A nanobody against a Sebaldella cytoplasmic protein

The starting design was a 126-residue nanobody set against a cytoplasmic protein from Sebaldella, possibly a single domain of it. All structures and binding outcomes here were computed, not measured.

Target: MNEIMYHEEKDYTIKAKGKNEEEVIGKIFTILKKTVTSDIEGIVIKLEPVNVYEISKKTEEYTETFLWFFMPRKKQEIEIELKIVVSVKYVKI

Starting nanobody: QVQLVESGGGLVQAGGSLRLSCAVSGRTFSTYAMGWFRQAPGKEREFVATIGGSGDYELYADSVKGRFTISRDTAKNMVFLQMNSLKIEDTALYYCAVGRGDVIGGRPSSGAIQYWGQGTQVTVSS

Numbering runs sequentially along each chain, not by an antibody scheme. The binder's CDR2 and adjoining framework lay along a target strand, with Asp56, Glu58 and Tyr60 making main-chain hydrogen bonds to target Lys17, Lys15 and Thr13. Binder Tyr57 and Leu59 rested on hydrophobic side chains, while CDR3 met a target helix around Lys34 to Asp39. Each mutant was built on and compared with the reference, the best design so far.

1. With methionine in place of Tyr57 and tryptophan in place of Arg107, the binder was predicted to engage far less tightly than the reference. Tyr57 had rested on target Ala16 and Ile31, and Arg107 had formed a salt bridge with target Glu41. No reliable docking emerged, so neither mutation could be singled out.

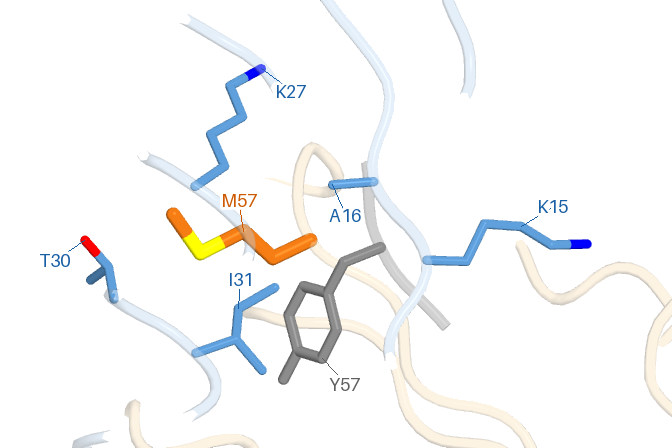
Methionine in place of Tyr57 near target Ala16 and Ile31, with the old side chain gray, the new orange and target residues blue. Here and below, any dashes link polar atoms that lie close in one sampled model; the description keeps to bonds found in a majority of the models.

2. The mutant with leucine in place of Asp102 and phenylalanine in place of Gly105 was expected to bind less tightly. Phe105 reached target Tyr12, Thr35 and Asp39, but leucine could not replace the salt bridge to target Lys34. Binder Gly106 also lost its hydrogen bond to target Asp39, perhaps because the ring displaced the loop.

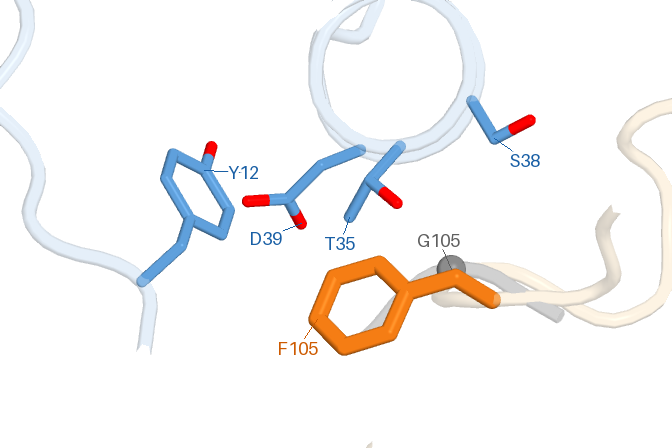
Phenylalanine in place of Gly105, with target Tyr12, Thr35 and Asp39.

3. With serine in place of both Val103 and Gly106, modelled engagement persisted about unchanged. Ser103 gave up valine's packing on target Lys34 and Thr35, while Ser106 added hydrogen bonds to target Lys10 and Asp39. Loss and gain may have cancelled, and the reference stayed.

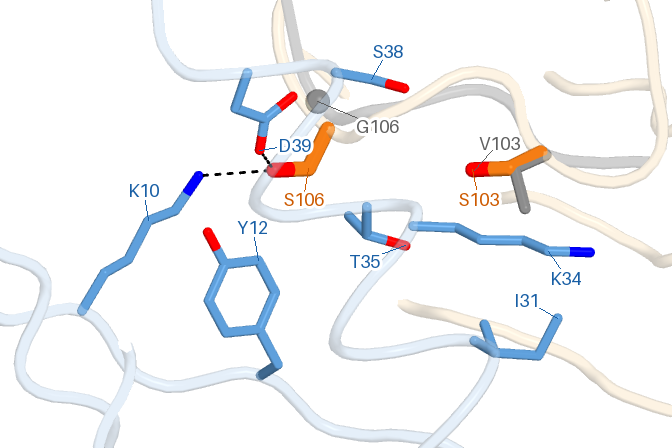
Serine in place of Val103 and Gly106, with target Lys10, Lys34, Thr35 and Asp39.

4. Threonine in place of Val103 and tryptophan in place of Arg107 plausibly made a poorer binder in the model. Thr103 kept target Lys34 but lost Thr35. Trp107 still lay on target Asp39 but lost the Glu41 salt bridge, and a neutral ring probably suited this acidic patch less well.

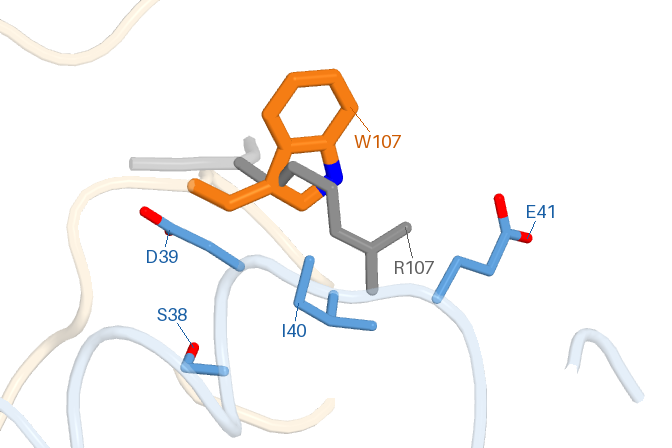
Tryptophan in place of Arg107, with target Ser38, Asp39 and Glu41.

5. With histidine in place of both Arg107 and Ser110, predicted engagement faded. Shorter and mostly uncharged, His107 only grazed target Asp39, losing arginine's hydrogen bonds and salt bridge. His110 found no lasting partner where serine had brushed target Ser38.

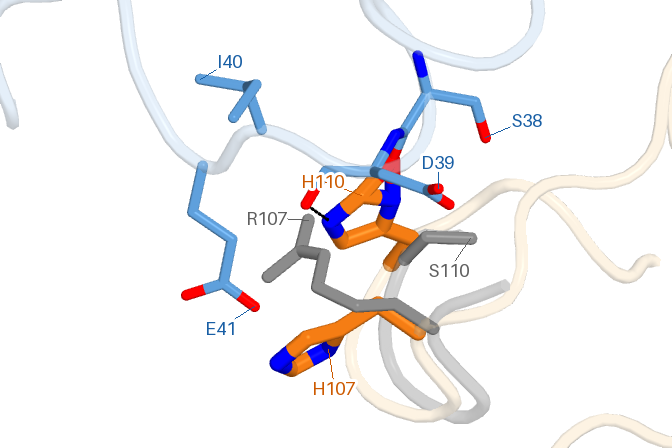
Histidine in place of Arg107 and Ser110, with target Ser38, Asp39 and Glu41.

6. The binder bearing tyrosine in place of Glu58 and aspartate in place of Ser110 was predicted to engage far less tightly. It found no convincing placement. The salt bridge from Glu58 to target Lys15 was removed and a negative charge added near the target's acidic helix end, and either could have mattered.

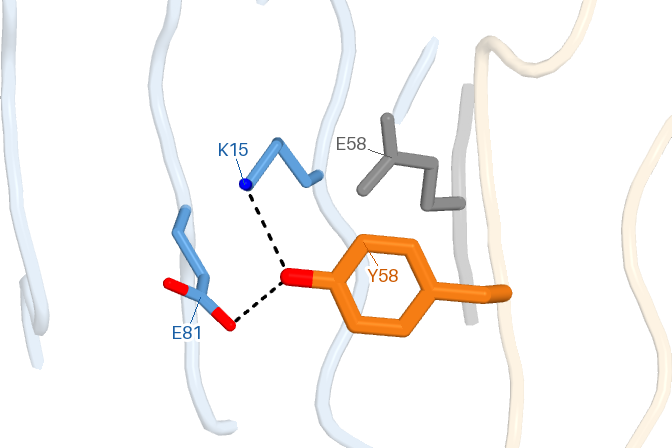
Tyrosine in place of Glu58, with target Lys15 and Glu81.

7. The mutant with tyrosine in place of Arg107 and arginine in place of Ser110 was expected to bind less well. Tyr107 traded target Glu41 for Lys10, Asp11 and Tyr12, while Arg110 scarcely reached Glu41. Binder Asp56 lost its hold on target Lys17 and Lys27, suggesting that the new CDR3 contacts came at CDR2's expense.

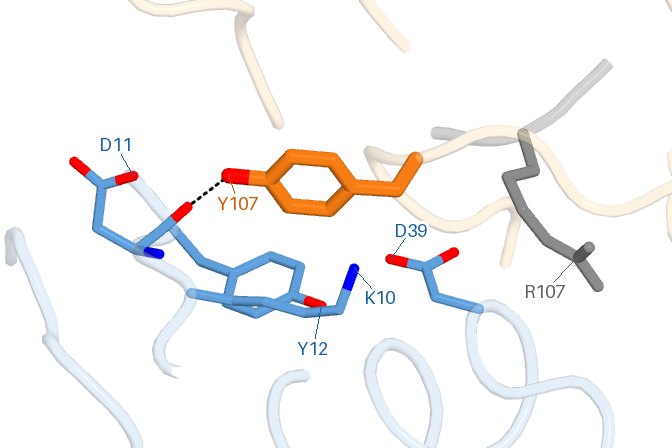
Tyrosine in place of Arg107, with target Lys10, Asp11, Tyr12 and Asp39, the old binder superposed on the new pose.

8. With methionine in place of Leu59 and glycine in place of Ser109, modelled engagement intensified, and this became the reference. Met59 kept target Ile14 and exchanged Tyr12 for Thr35, its flexible chain perhaps fitting better between strand and helix. Binder Lys65 gained a salt bridge to target Glu81, while Arg107 lost its own to Glu41. Position 109 had no stable contact either way, though glycine may have eased the loop.

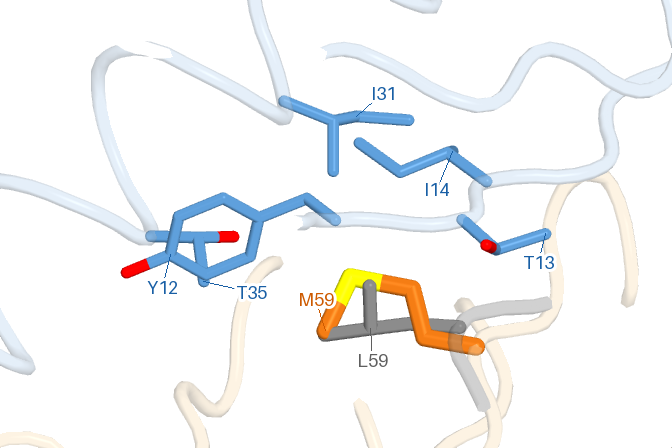
Methionine in place of Leu59, with target Tyr12, Ile14 and Thr35.

9. Asparagine in place of Asp56 and aspartate in place of Ser110 left a binder predicted to be far worse, with no dependable pose. Asp56 had paired with target Lys27, and Ser110 had by now been hydrogen-bonding to target Ser38. Asp110 had also accompanied the collapse in mutant 6, making it the common suspect.

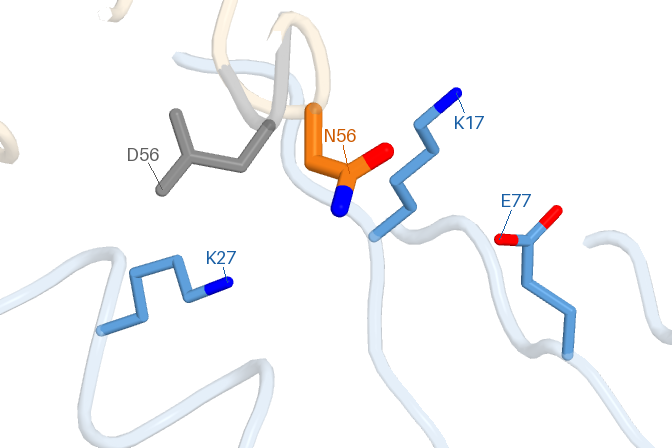
Asparagine in place of Asp56, with target Lys17 and Lys27, the mutant superposed on the earlier pose.

10. With aspartate in place of Gly55 and tryptophan in place of Asp56, predicted engagement remained about steady, and the reference stayed. The salt bridge and main-chain bond at 56 went, but tryptophan spread over target Lys15, Ala16, Lys17 and Glu79, while Asp55 lay against target Lys27. That packing apparently compensated.

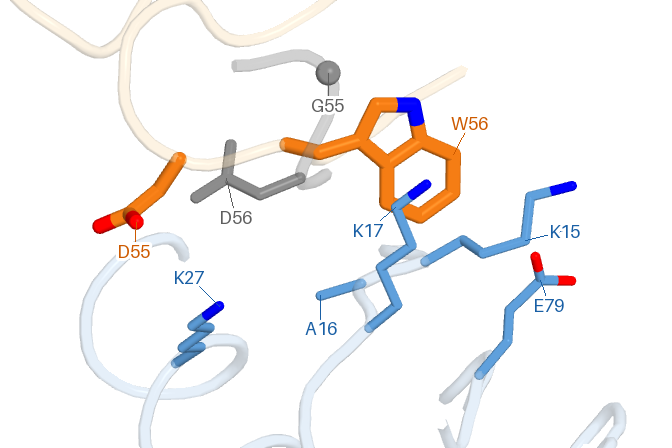
Aspartate in place of Gly55 and tryptophan in place of Asp56, with target Lys15, Lys17, Lys27 and Glu79.

11. The binder bearing tyrosine in place of Gly106 and lysine in place of Arg107 was predicted to engage more tightly, and became the reference. Tyr106 kept the main-chain bond to target Asp39, added packing on Tyr12 and hydrogen-bonded to the backbone of Thr13. Lys107 let go of target Ser38 and Glu41 but kept a positive charge beside Asp39. The mutations' shares could not be separated.

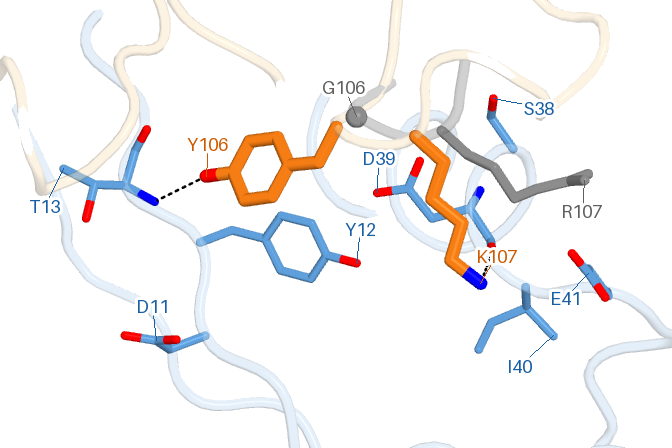
Tyrosine in place of Gly106 and lysine in place of Arg107, with target Tyr12, Thr13 and Asp39.

12. The mutant with aspartate in place of Gly55 and leucine in place of Asp102 was expected to bind less tightly. Asp55 merely brushed target Lys17, and binder Asp56 lost its main-chain bond there. Leu102 again forfeited the salt bridge to target Lys34, a likely cost shared with mutant 2.

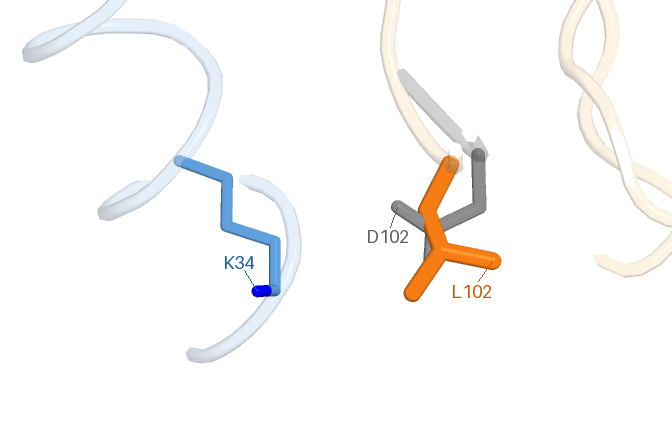
Leucine in place of Asp102, with target Lys34.

13. With leucine in place of Met59 and glycine in place of Asp102, modelled engagement waned sharply. Leu59 held target Ile14 but not Thr35, and Gly102 left target Lys34 unpaired. Salt bridges from binder Asp56 and Lys65 also disappeared, suggesting a wider loosening.

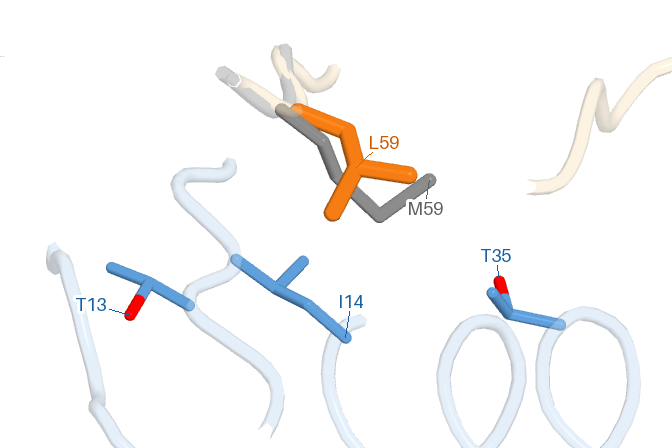
Leucine in place of Met59, with target Ile14 and Thr35.

14. Phenylalanine in place of Tyr57 and tyrosine in place of Met59 gave a far poorer binder in the model, with no trustworthy docking. Position 57 lost only a hydroxyl, while a rigid ring at 59 may have crowded target Ile14 and Thr35, where methionine had fitted. Neither mutation was tested alone.

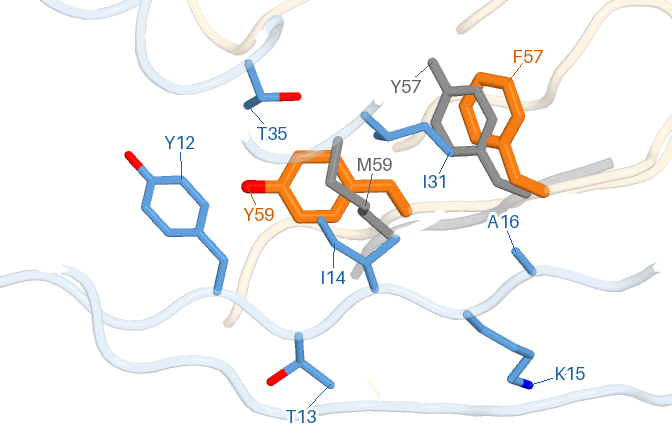
Phenylalanine in place of Tyr57 and tyrosine in place of Met59, with target Ile14, Ala16, Ile31 and Thr35.

15. With phenylalanine in place of Glu58, predicted engagement held about steady, leaving the reference unchanged. The main-chain bond to target Lys15 survived, and packing on Lys15 and Lys17 replaced the salt bridge. This tolerance of a ring cast further suspicion on Asp110 in mutant 6.

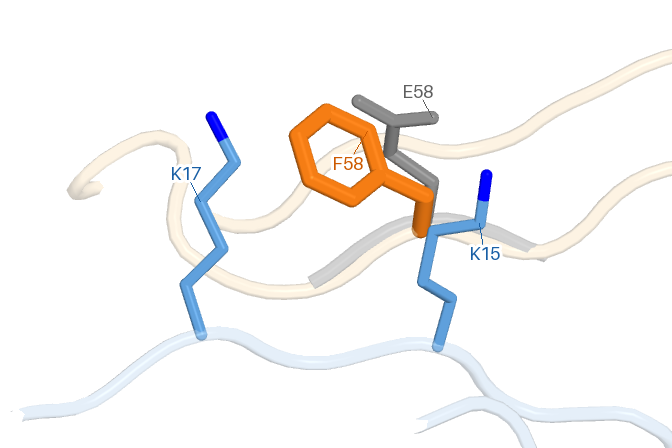
Phenylalanine in place of Glu58, with target Lys15 and Lys17.

16. The binder bearing serine in place of Tyr57 and leucine in place of Gly105 was predicted to engage far less tightly. No credible pose remained. Serine was probably too small to cover target Ala16 and Ile31, and leucine may have crowded the target helix that glycine had skimmed.

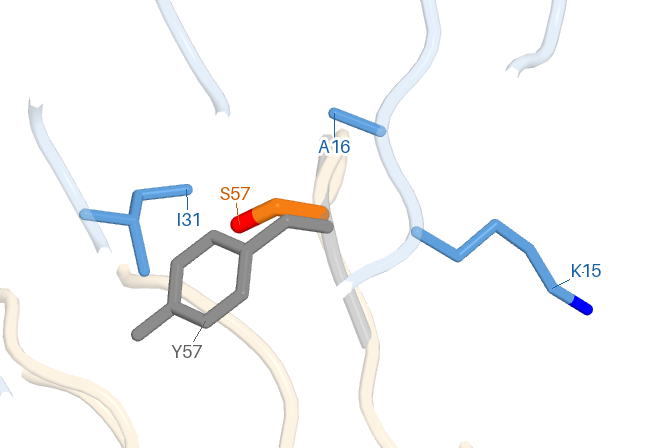
Serine in place of Tyr57, with target Ala16 and Ile31.

17. The mutant with leucine in place of Tyr106 was expected to bind more tightly, and became the reference. Leucine gave up the hydrogen bond to target Thr13, kept the main-chain bond to Asp39, and packed on Thr35 as well as Tyr12. Binder Met59 gained target Tyr12, and binder Val103 shifted from target Thr35 to Ile31. The smaller hydrophobic side chain apparently let both loops settle better.

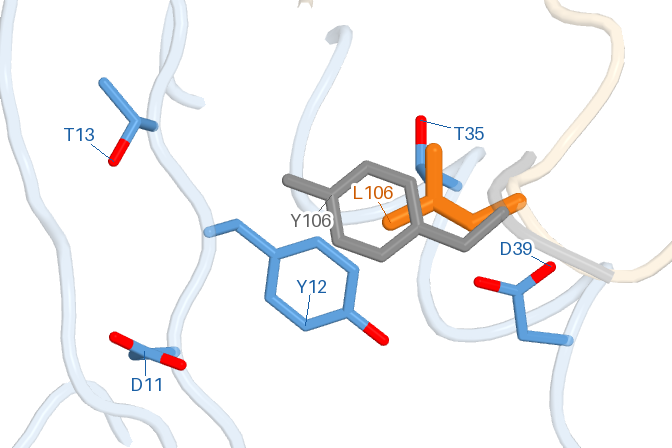
Leucine in place of Tyr106, with target Tyr12, Thr13, Thr35 and Asp39.

18. With leucine in place of Met59 and glycine in place of Ser110, modelled engagement waned sharply. Leu59 kept target Ile14 but lost Tyr12, and binder Leu106 came off target Thr35. Position 110 lost only a glancing contact with target Ser38, so leucine seemed the likelier cause.

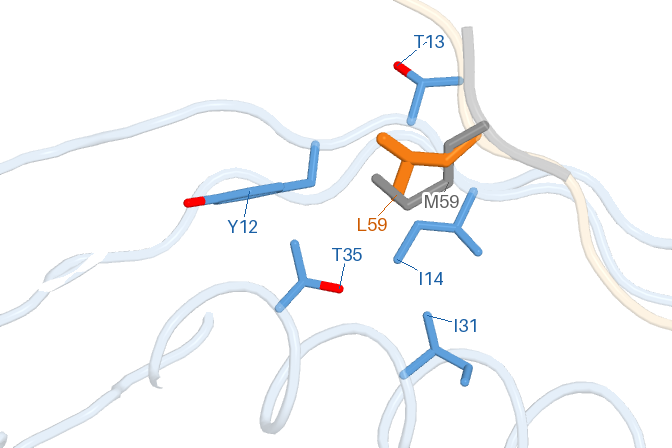
Leucine in place of Met59, with target Tyr12, Ile14 and Thr35.

19. Alanine in place of Gly55 and glycine in place of Ser110 left predicted binding about the same, and the reference stayed. Both positions remained peripheral, just brushing target Lys17 and Ser38 respectively. That Gly110 was tolerated here strengthened the case against Leu59 in mutant 18.

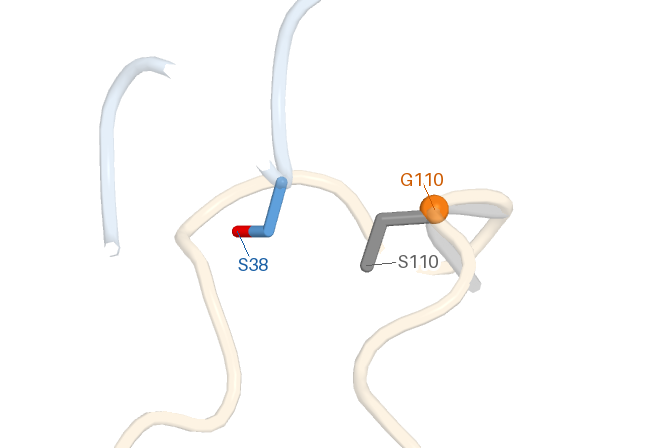
Glycine in place of Ser110, with target Ser38.

The best design overall was mutant 17, carrying Met59, Leu106, Lys107 and Gly109. It had a confidently modelled interface and was predicted to bind far better than the start.

Final nanobody: QVQLVESGGGLVQAGGSLRLSCAVSGRTFSTYAMGWFRQAPGKEREFVATIGGSGDYEMYADSVKGRFTISRDTAKNMVFLQMNSLKIEDTALYYCAVGRGDVIGLKPGSGAIQYWGQGTQVTVSS

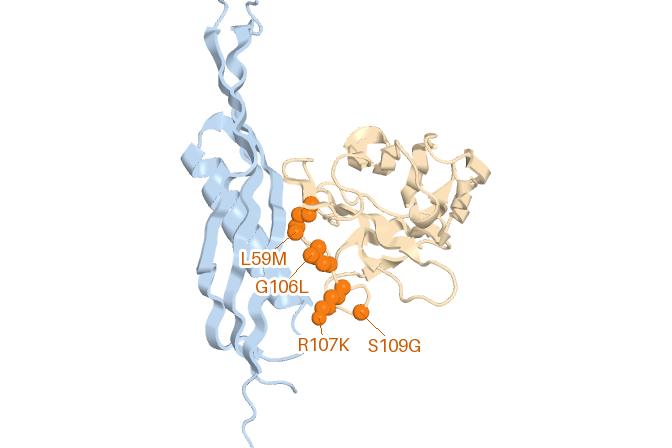
The final complex, target pale blue and binder pale orange, with side chains that differ from the start as orange spheres.

For this target, the predictions favored CDR2 paired along the strand and hydrophobic side chains between strand and helix. That meant methionine at binder position 59 against target Tyr12 and Ile14, leucine at 106 against target Tyr12 and Thr35, and tyrosine at 57 against target Ala16 and Ile31. Around this core they favored Asp102 facing target Lys34, lysine or arginine at 107 beside target Asp39, and framework Lys65 paired with target Glu81. The binder's acids at 56 and 58 suited the target's lysines, although phenylalanine could serve at 58, and tryptophan at 56 alongside Asp55.

The predictions argued against replacing Tyr57 or Asp102, returning to leucine at 59, adding bulk at 105, and placing rings at 107 or aspartate at 110. These warnings were less certain, since each rested on paired mutations.